# Substitutions in a nanobody against a barstar domain protein

The target was a barstar (barnase inhibitor) domain-containing protein from Actinomycetota.

Target sequence, possibly a single domain of the protein: MPKKEPKELIVDLRGRPIDTFDDFYDAITEPCGLPDWFGRNPDALRDTLQVGGISEIVDSYDRIVFHIDRRGVFSKNNVDTRAFRAAFAGRQSQLIVHRAE

Starting nanobody, numbered sequentially along the chain: DVQLVESGGGLVQPGGSLRLSCAASGFIISTNNVGWFRQAPGKEREFIGAITSNGGVKFYAISEKGRFTISRDNSKNTLYLQMNSLRPEDTAVYYCAKFGGGFFFGSRSADYWGQGTLVTVSS

Structure prediction before any mutation:
Amino acid sequence: MPKKEPKELIVDLRGRPIDTFDDFYDAITEPCGLPDWFGRNPDALRDTLQVGGISEIVDSYDRIVFHIDRRGVFSKNNVDTRAFRAAFAGRQSQLIVHRAE
Amino acid sequence: DVQLVESGGGLVQPGGSLRLSCAASGFIISTNNVGWFRQAPGKEREFIGAITSNGGVKFYAISEKGRFTISRDNSKNTLYLQMNSLRPEDTAVYYCAKFGGGFFFGSRSADYWGQGTLVTVSS
């Protein structure tokens, strides 16, 4: 018997010129149904993914899986990128950063 | 006037593949949010996935292990759904859709969709 999988929304950002956190927030607004007042910061992202009540679309899934290229800020490891990645800690939602081949 | 015409449906055996096409007229597909739904007999319409107007971001609600892939050909004003490893549970009428402004506020309701194309997966 196959295992039951979580209901997930897959957002594929590969092949797009996403170099900054603003580029990331721009790209996910429509797929994730983010409101105009979304705060566009790691805390707002964490609240949307972990707590809910921000997006009806996101709340209807067990997890969101983002696929992104390793470029721009997403190729770095500093205080800002660690704060961003912490939005995914301890939850089923994932940020999968793909290396260029 | 806005029109969406689906094609490419038919009978296919389990494990097979189909590519559905959606020819759009009355609007430019690359500057609109467009996507696919399906409705199996006796079930509610189910969102499969879409491609955004801004940035061309693809997202999917039904893409177990990447079986379904959305693409578009802007020069032909056409949207595609590639379906691989088809199963009997994929039997449904498949609809191409154009989304309106409510898309940004969490709505998946289409403004327009076509009459659909039937996909039957059976041995």
């Amino acid at each position: 018997m196959p295992k039951k999988e979580p209901k997930e929304l897959i957002v594929d950002l590969r092949g797009r010129p996403i170099d900054t956190f603003d580029d990331f927030y721009d790209a996910i607004t429509e797929p994730c149904g983010l409101p105009d007042w979304f705060g566009r910061n790691p805390d707002a992202l964490r609240d949307t993914l972990q707590v809910g009540g921000i997006s009806e679309i996101v709340d209807s899934y067990d997890r969101i899986v983002f696929h992104i290229d390793r470029r721009g800020v997403f190729s770095k490891n500093n205080v800002d990128t660690r704060a961003f990645r912490a939005a995914f800690a301890g939850r089923q939602s994932q940020l999968i950063v793909h290396r260029a081949e | 006037d806005v029109q969406l015409v689906e094609s490419g449906g038919g009978l296919v055996q389990p494990g097979g593949s189909l590519r559905l096409s959606c020819a759009a007229s009355g609007f430019i597909i690359s500057t609109n949010n467009v996507g696919w739904f399906r409705q199996a007999p006796g079930k509610e319409r189910e969102f499969i996935g879409a491609i955004t107007s801004n940035g061309g971001v693809k997202f999917y609600a039904i893409s177990e292990k990447g079986r379904f892939t959305i693409s578009r050909d802007n020069s032909k004003n056409t949207l595609y759904l590639q379906m691989n490893s088809l199963r009997p549970e994929d039997t449904a009428v498949y609809y191409c859709a154009k989304f309106g402004g409510g898309f940004f506020f969490g709505s998946r309701s289409a403004d327009y969709w076509g009459q659909g194309t039937l996909v039957t997966v059976s041995s």

All structures and binding effects described here were predicted by computation, and none was measured.

## Design 1: N54G and F103L

Making N54G in CDR2 and F103L in CDR3 of the starting nanobody was predicted to weaken binding greatly. Binder Asn54 had only grazed target Arg16 and Glu30, while Phe103 had rested against Glu30. The variant could not be placed reliably, so its contacts offered no explanation. The starting nanobody remained the template.

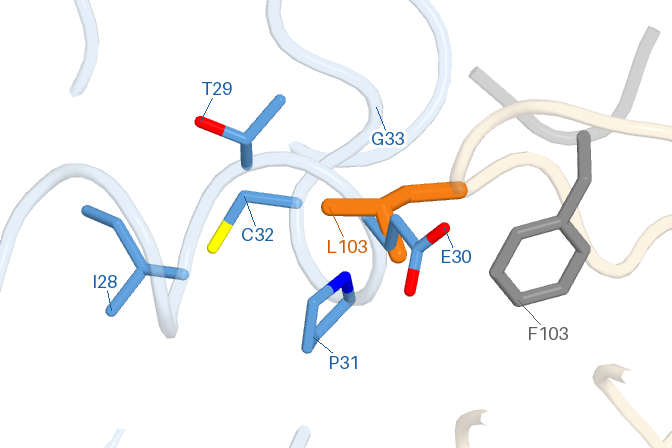
F103L, with the variant overlaid on the earlier pose, showing the old side chain in gray, the new one in orange and target Ile28 to Gly33 in blue. Only one of the repeated predictions is pictured each time, with dashes for its possible hydrogen bonds; only those that persist from model to model count as bonds in the text.

## Design 2: G55L and F105Y

With G55L in CDR2 and F105Y in CDR3, the modelled interface improved greatly. Binder Leu55 kept the backbone hydrogen bond that glycine had made to target Arg16 and added packing against the helical residues Asp26 and Ala27. Tyr105 met target Ile57, whereas Phe105 had lacked a steady partner. Extra buried surface probably helped, although neither substitution could be credited alone. This design became the template.

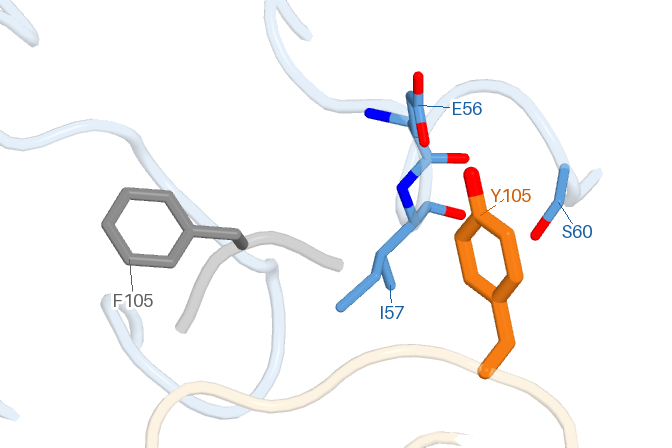
F105Y near target Glu56, Ile57 and Ser60, with the old binder overlaid on the new pose.

## Design 3: L55K and Y105N

L55K and Y105N, at the same loop positions, were strongly disfavored by the calculation. Binder Lys55 retained the backbone bond to target Arg16 and the contact with Ala27, but touched Ile18 in place of Asp26. Asn105 lost the tyrosine's contact with target Ile57. Placing a charge near target Arg16 may have been costly, as may the lost packing. Neither substitution was kept.

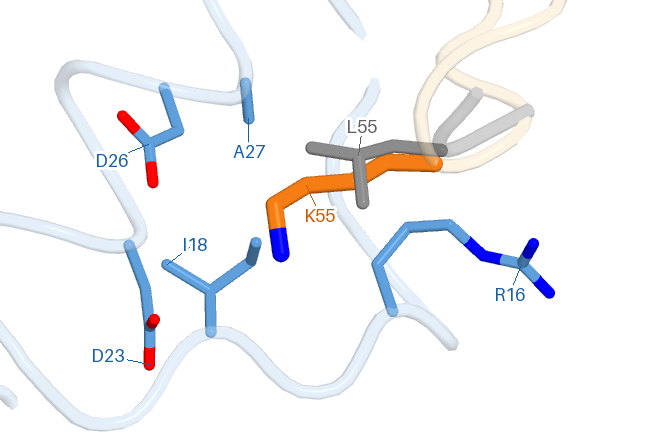
L55K among target Arg16, Ile18, Asp23, Asp26 and Ala27.

## Design 4: N33L and T52S

The design carrying N33L in CDR1 and T52S in CDR2 was superior by the score. Binder Leu33 lay against target Glu30, to which Asn33 had been hydrogen bonded. Ser52 kept the threonine's contact with Glu30 but not with Pro31, and neighboring binder Ser53 gained backbone and side-chain hydrogen bonds to Glu30.

This rearrangement apparently outweighed the loss of packing by binder Leu55 on target Asp26 and by binder Val57 on target Pro31. Both substitutions entered the template.

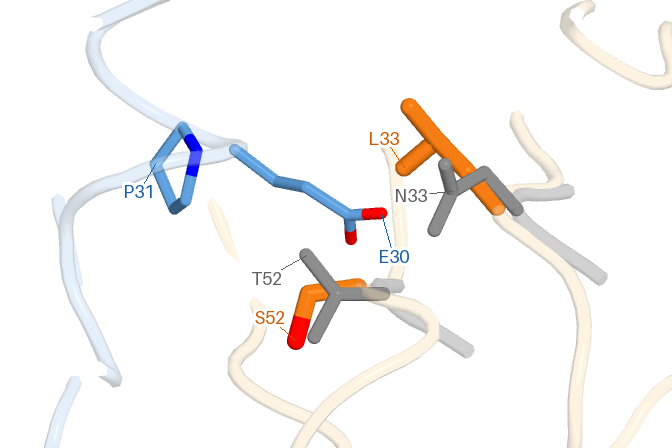
T52S and N33L beside target Glu30 and Pro31.

## Design 5: K58T and F104L

K58T in CDR2 and F104L in CDR3 left predicted binding about the same. Binder residue 58 bonded to target Asp12 backbone to backbone, which threonine did just as lysine had. Phe104 had only brushed target Glu30 and Gly33, and Leu104 made no lasting contact. Binder Leu33 also left Glu30, at no evident cost. The template was retained.

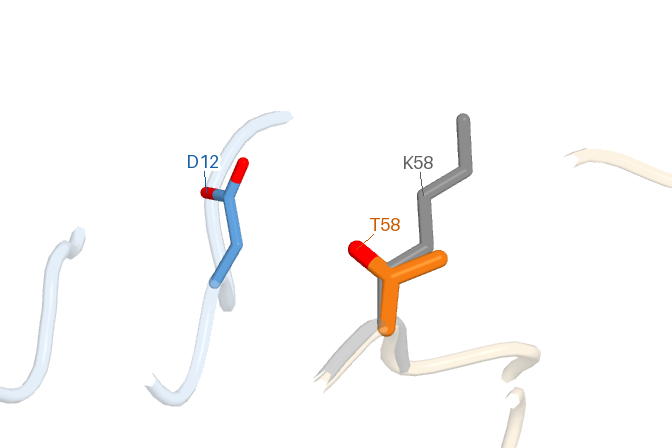
K58T next to target Asp12.

## Design 6: K58H and Y105H

The calculation was essentially indifferent to K58H combined with Y105H. Binder His58 preserved the main-chain bond to Asp12 on the target strand. Tyr105 no longer held a steady target contact in this template, and His105 found none, so there was probably little to lose. Neither substitution was adopted.

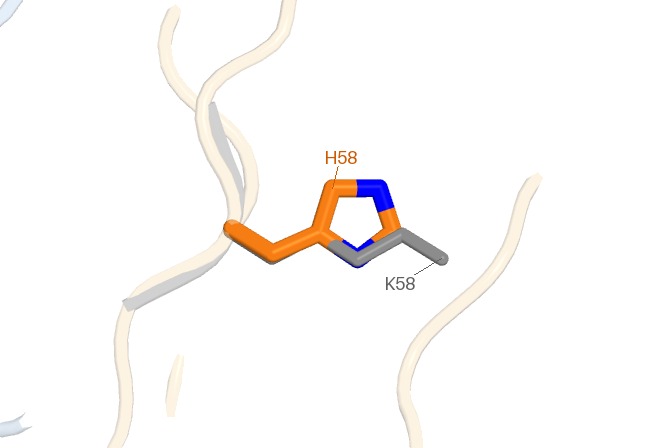
K58H, with no target residue near enough to be drawn.

## Design 7: L33V and K58T

Pairing L33V with K58T gave a design about level with the template by the score. The smaller binder Val33 still reached target Glu30, suggesting that either aliphatic side chain could serve there. Thr58 again kept the backbone bond to target Asp12. A new contact between binder Ser63 and target Glu8 brought no clear benefit, and the template stood.

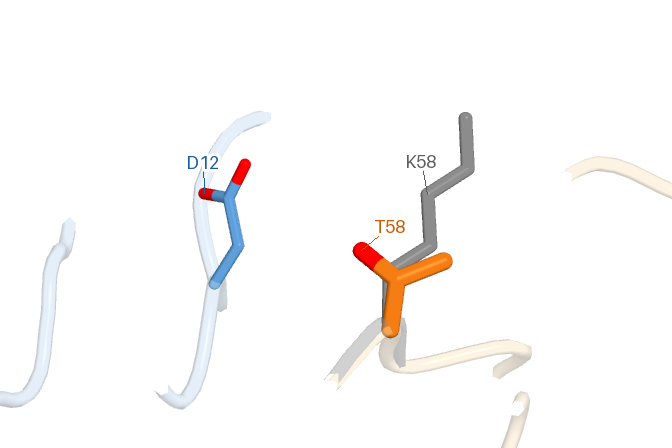
K58T and the nearby target Asp12.

## Design 8: L33K and S52K

Introducing L33K and S52K was expected to reduce affinity sharply. Binder Leu33 and Ser52 had both sat against target Glu30, and the variant had no dependable pose. Lysines might seem natural partners for a glutamate, but long, charged side chains may not have fitted this closely packed spot. Both were discarded.

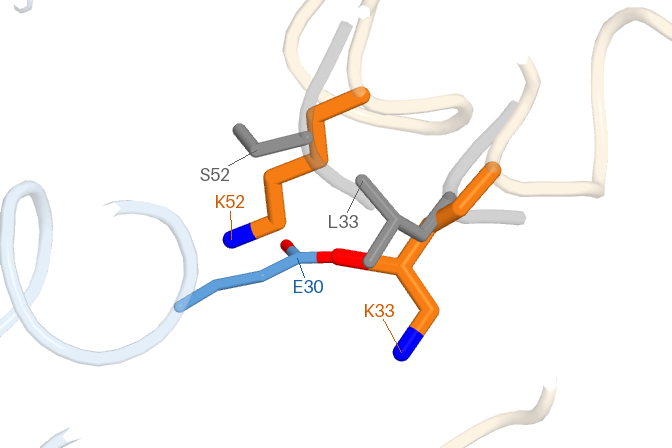
S52K and L33K around target Glu30.

## Design 9: S52R and F104Y

S52R together with F104Y proved far inferior by the score. Binder Ser52 had packed against target Glu30, with Phe104 only skimming Glu30 and Gly33, but no trustworthy pose emerged for their replacements. Since position 104 had tolerated leucine, the bulky arginine at 52 was the likelier cause, though it was not tested alone. The template was unchanged.

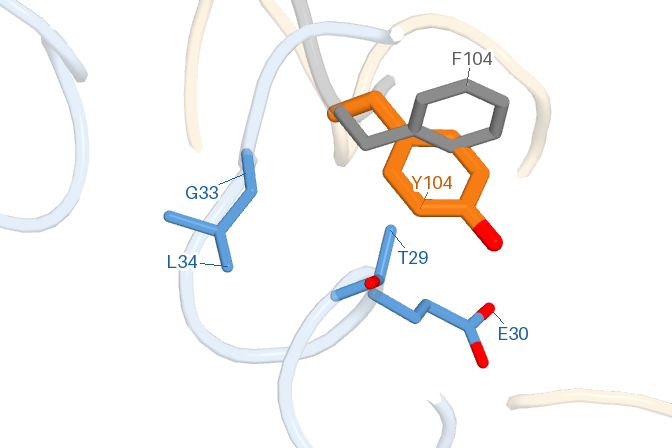
F104Y near target Thr29, Glu30, Gly33 and Leu34.

## Design 10: S52L and F59I

After S52L and F59I, both in CDR2, the modelled interface deteriorated severely. Binder Leu52 touched target Pro31 as well as Glu30. Ile59 kept the phenylalanine's contact with target Val11 but exchanged Pro31 for Leu9. The pose shifted, and binder Leu33 came away from Glu30.

Binder Tyr60 gained packing with target Ile10, while Tyr105 reached target Leu9 and hydrogen bonded to the Pro31 backbone. These additions did not compensate, perhaps because the original seating needed a small residue at 52, a ring at 59, or both. The design was dropped.

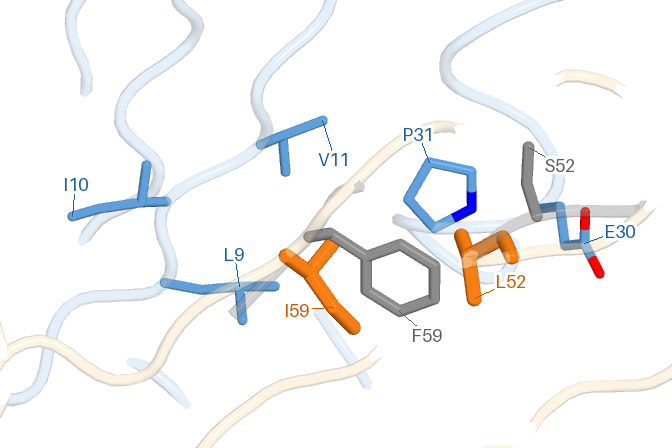
F59I and S52L with target Leu9, Ile10, Val11, Glu30 and Pro31.

## Design 11: V57Y and F104K

V57Y in CDR2 and F104K in CDR3 were predicted to weaken binding substantially. Binder Val57 had nestled among target Leu13, Arg16 and Ala27, whereas Phe104 was peripheral. The variant's position on the target was uncertain. Tyrosine may have been too large for the valine's niche, although an effect of the lysine could not be excluded. The template was kept.

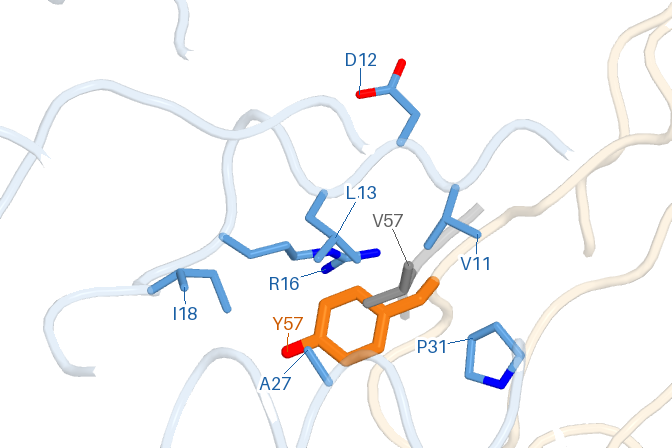
V57Y surrounded by target residues including Leu13, Arg16, Ala27 and Pro31.

## Design 12: F104A and Y105F

Expected affinity hardly changed with the CDR3 substitutions F104A and Y105F. Neither new residue engaged the target steadily, and the ring at 104 appeared dispensable. Elsewhere, binder Leu55 traded target Ala27 for Asp26, and Val57 regained target Pro31. The substitutions were not carried forward.

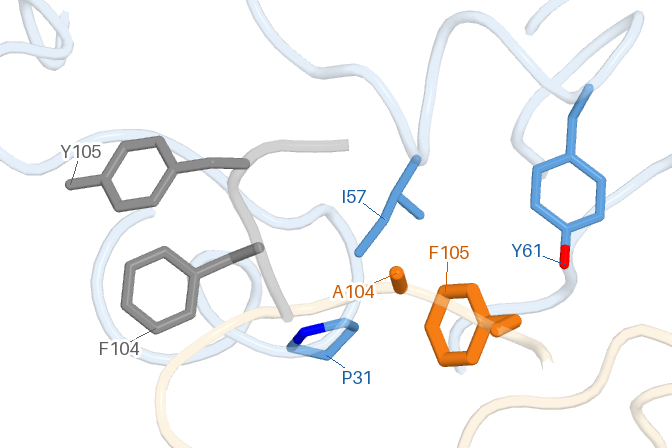
Y105F and F104A with target Pro31, Ile57 and Tyr61, the old binder being superimposed on the new pose.

## Design 13: V57I and F59K

The CDR2 pair V57I and F59K was heavily disfavored by the calculation. Binder Val57 had contacted target Leu13, Arg16 and Ala27, and Phe59 had spanned target Val11 and Pro31. No reliable complex was obtained for the variant. Lysine would plausibly be a poor match for that nonpolar patch, and isoleucine may have added crowding. The template stayed in place.

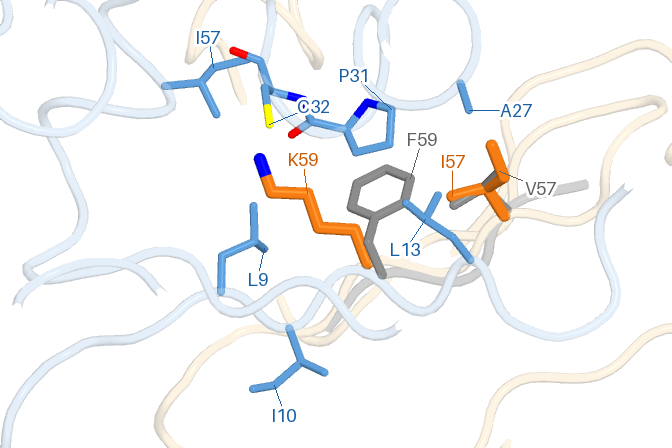
V57I and F59K overlaid on the earlier pose, near target residues including Leu9, Leu13, Ala27 and Pro31.

## Design 14: F103L and Y105F

With F103L and Y105F in CDR3, the design was neither superior nor inferior by the score. Binder Leu103 lost the phenylalanine's faint contact with target Ile57, while Phe105 lightly touched Glu56 and Ile57. Binder Leu55 and Val57 recovered target Asp26 and Pro31, respectively. The template was retained.

Tolerance of F103L here cast suspicion on N54G in design 1, though only tentatively, because Phe103 had been more involved in that earlier interface.

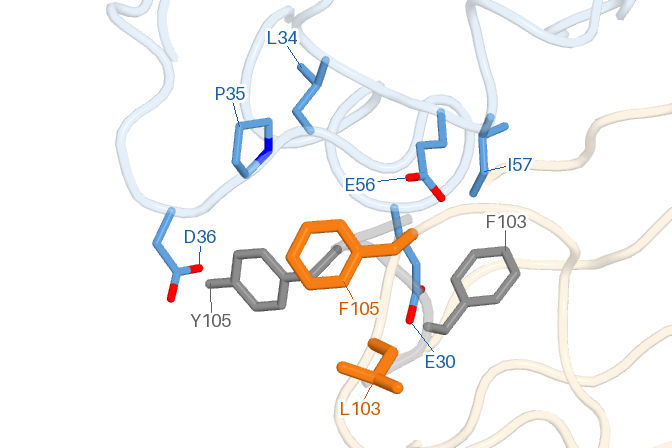
Y105F and F103L near target Glu30, Leu34, Pro35, Asp36, Glu56 and Ile57.

## Design 15: L33H and F103E

L33H in CDR1 and F103E in CDR3 were expected to reduce affinity. Binder His33 scarcely reached target Glu30, where leucine had packed, and Glu103 lost the marginal contact with target Ile57. Ser52 and Val57 both gained contact with target Pro31 without rescuing the design. Histidine may have fitted poorly, or the added negative charge may have been unwelcome near an acidic target surface. Neither substitution was kept.

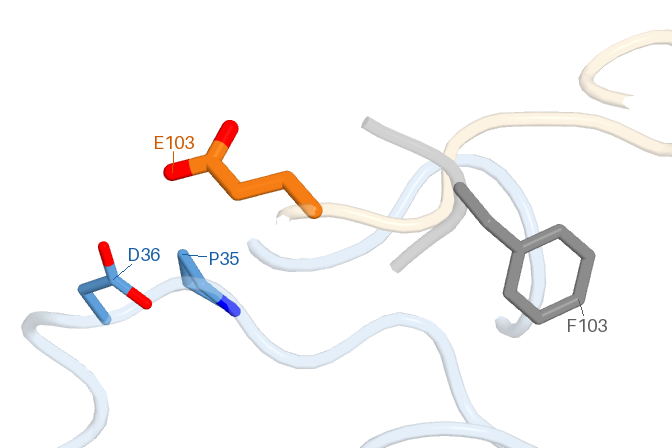
F103E near target Pro35 and Asp36, with the old binder placed on the new pose.

## Design 16: S53K and Y105R

The modelled interface was about as good after S53K in CDR2 and Y105R in CDR3 as before. Binder Lys53 kept the backbone hydrogen bond to target Glu30 and replaced the serine's side-chain bond with packing. Arg105 formed a salt bridge with target Glu56, where tyrosine had been unengaged. An exposed ion pair may have been worth little, or the two changes may have offset each other. The template stood.

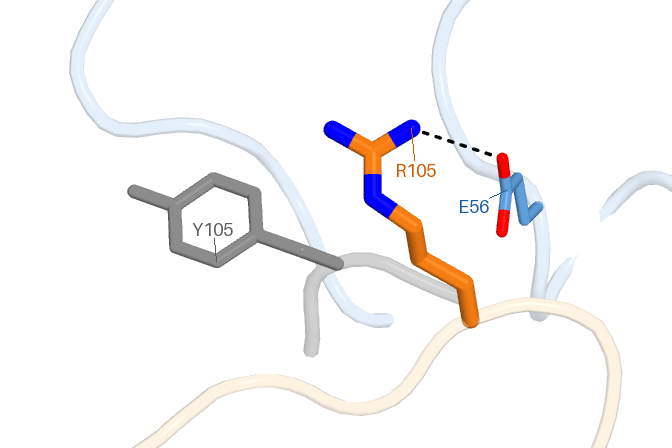
Y105R beside target Glu56, with the old binder overlaid on the new pose.

## Design 17: V57L and F59V

A large loss of affinity was predicted for V57L with F59V. Binder Leu57 kept the valine's partners and added target Pro31. Val59 still touched Pro31 but met target Leu9 instead of Val11. Binder Gly56 gained a backbone bond to target Arg16, and Phe103 gained packing with target Glu56 and a main-chain bond with Ile57, while Leu33 lost target Glu30.

Added contacts again failed to save a design lacking the ring at 59, which suggested that the fit of that ring mattered. The design was set aside.

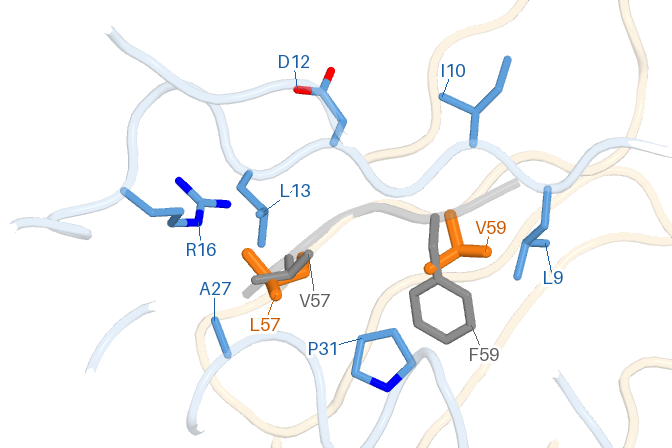
V57L and F59V against target Leu9, Ile10, Asp12, Leu13, Arg16, Ala27 and Pro31.

## Design 18: Y105F and G106P

Y105F and G106P in CDR3 made no appreciable difference to predicted binding. Neither original residue had held a steady contact. Binder Pro106 now leaned on target Glu56, which Phe105 only grazed. Leu55 and Val57 regained target Asp26 and Pro31, and binder Gly56 made a backbone bond to target Arg16. The contacts did not explain the absence of a gain, and the template was kept.

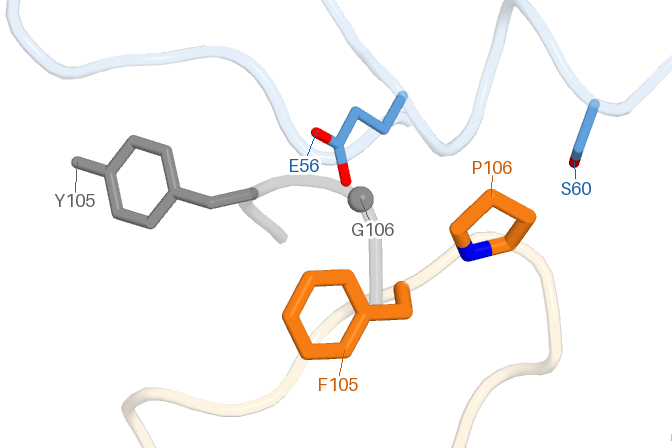
Y105F and G106P near target Glu56 and Ser60, with the old binder superimposed on the new pose.

## The best design and what the target favored

Design 4 was the best overall, carrying N33L, T52S, G55L and F105Y. It was far superior to the starting nanobody by the score, and its interface was predicted with confidence.

Final sequence: DVQLVESGGGLVQPGGSLRLSCAASGFIISTNLVGWFRQAPGKEREFIGAISSNLGVKFYAISEKGRFTISRDNSKNTLYLQMNSLRPEDTAVYYCAKFGGGFFYGSRSADYWGQGTLVTVSS

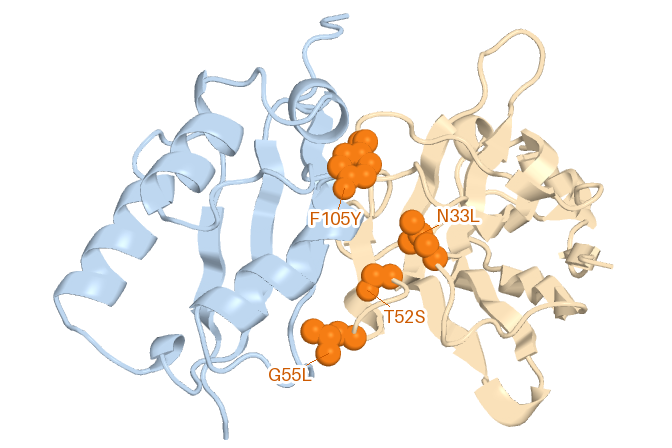
The whole final complex, with the target in pale blue, the binder in pale orange and side chains that differ from the start as orange spheres.

The predictions favored an interface carried mainly by CDR2 and the adjoining framework. Binder Lys58 and Tyr60 paired through their backbones with Asp12 and Ile10 of the target strand, and position 58 accepted threonine or histidine as well. Beside them, the preferred side chains were a compact valine at 57, against target Leu13, Arg16 and Ala27, and an aromatic phenylalanine at 59, across target Val11 and Pro31. Leucine was favored at 55, where it covered target Pro17 and Ala27 while its backbone bonded to Arg16.

Around target Glu30, the calculation favored an aliphatic leucine or valine at binder position 33, a small serine at 52, and a backbone hydrogen bond from 53. Binder Asn54 bonded to the backbone of target Asp26. Two unvaried binder residues completed the interface: Ala61 rested on target Tyr61, and Arg108 lay against target Ile57 and bonded to the Pro31 backbone.

The predictions argued against bulky residues at 52, anything larger than valine at 57, and loss of the ring at 59. Designs with lysine at 33 or 55, histidine at 33, glycine at 54 or glutamate at 103 also fared poorly. Because substitutions always came in pairs, each of these preferences remained an inference. In the final template, CDR3 positions 103 to 106 tolerated many changes, but new contacts there brought no predicted advantage.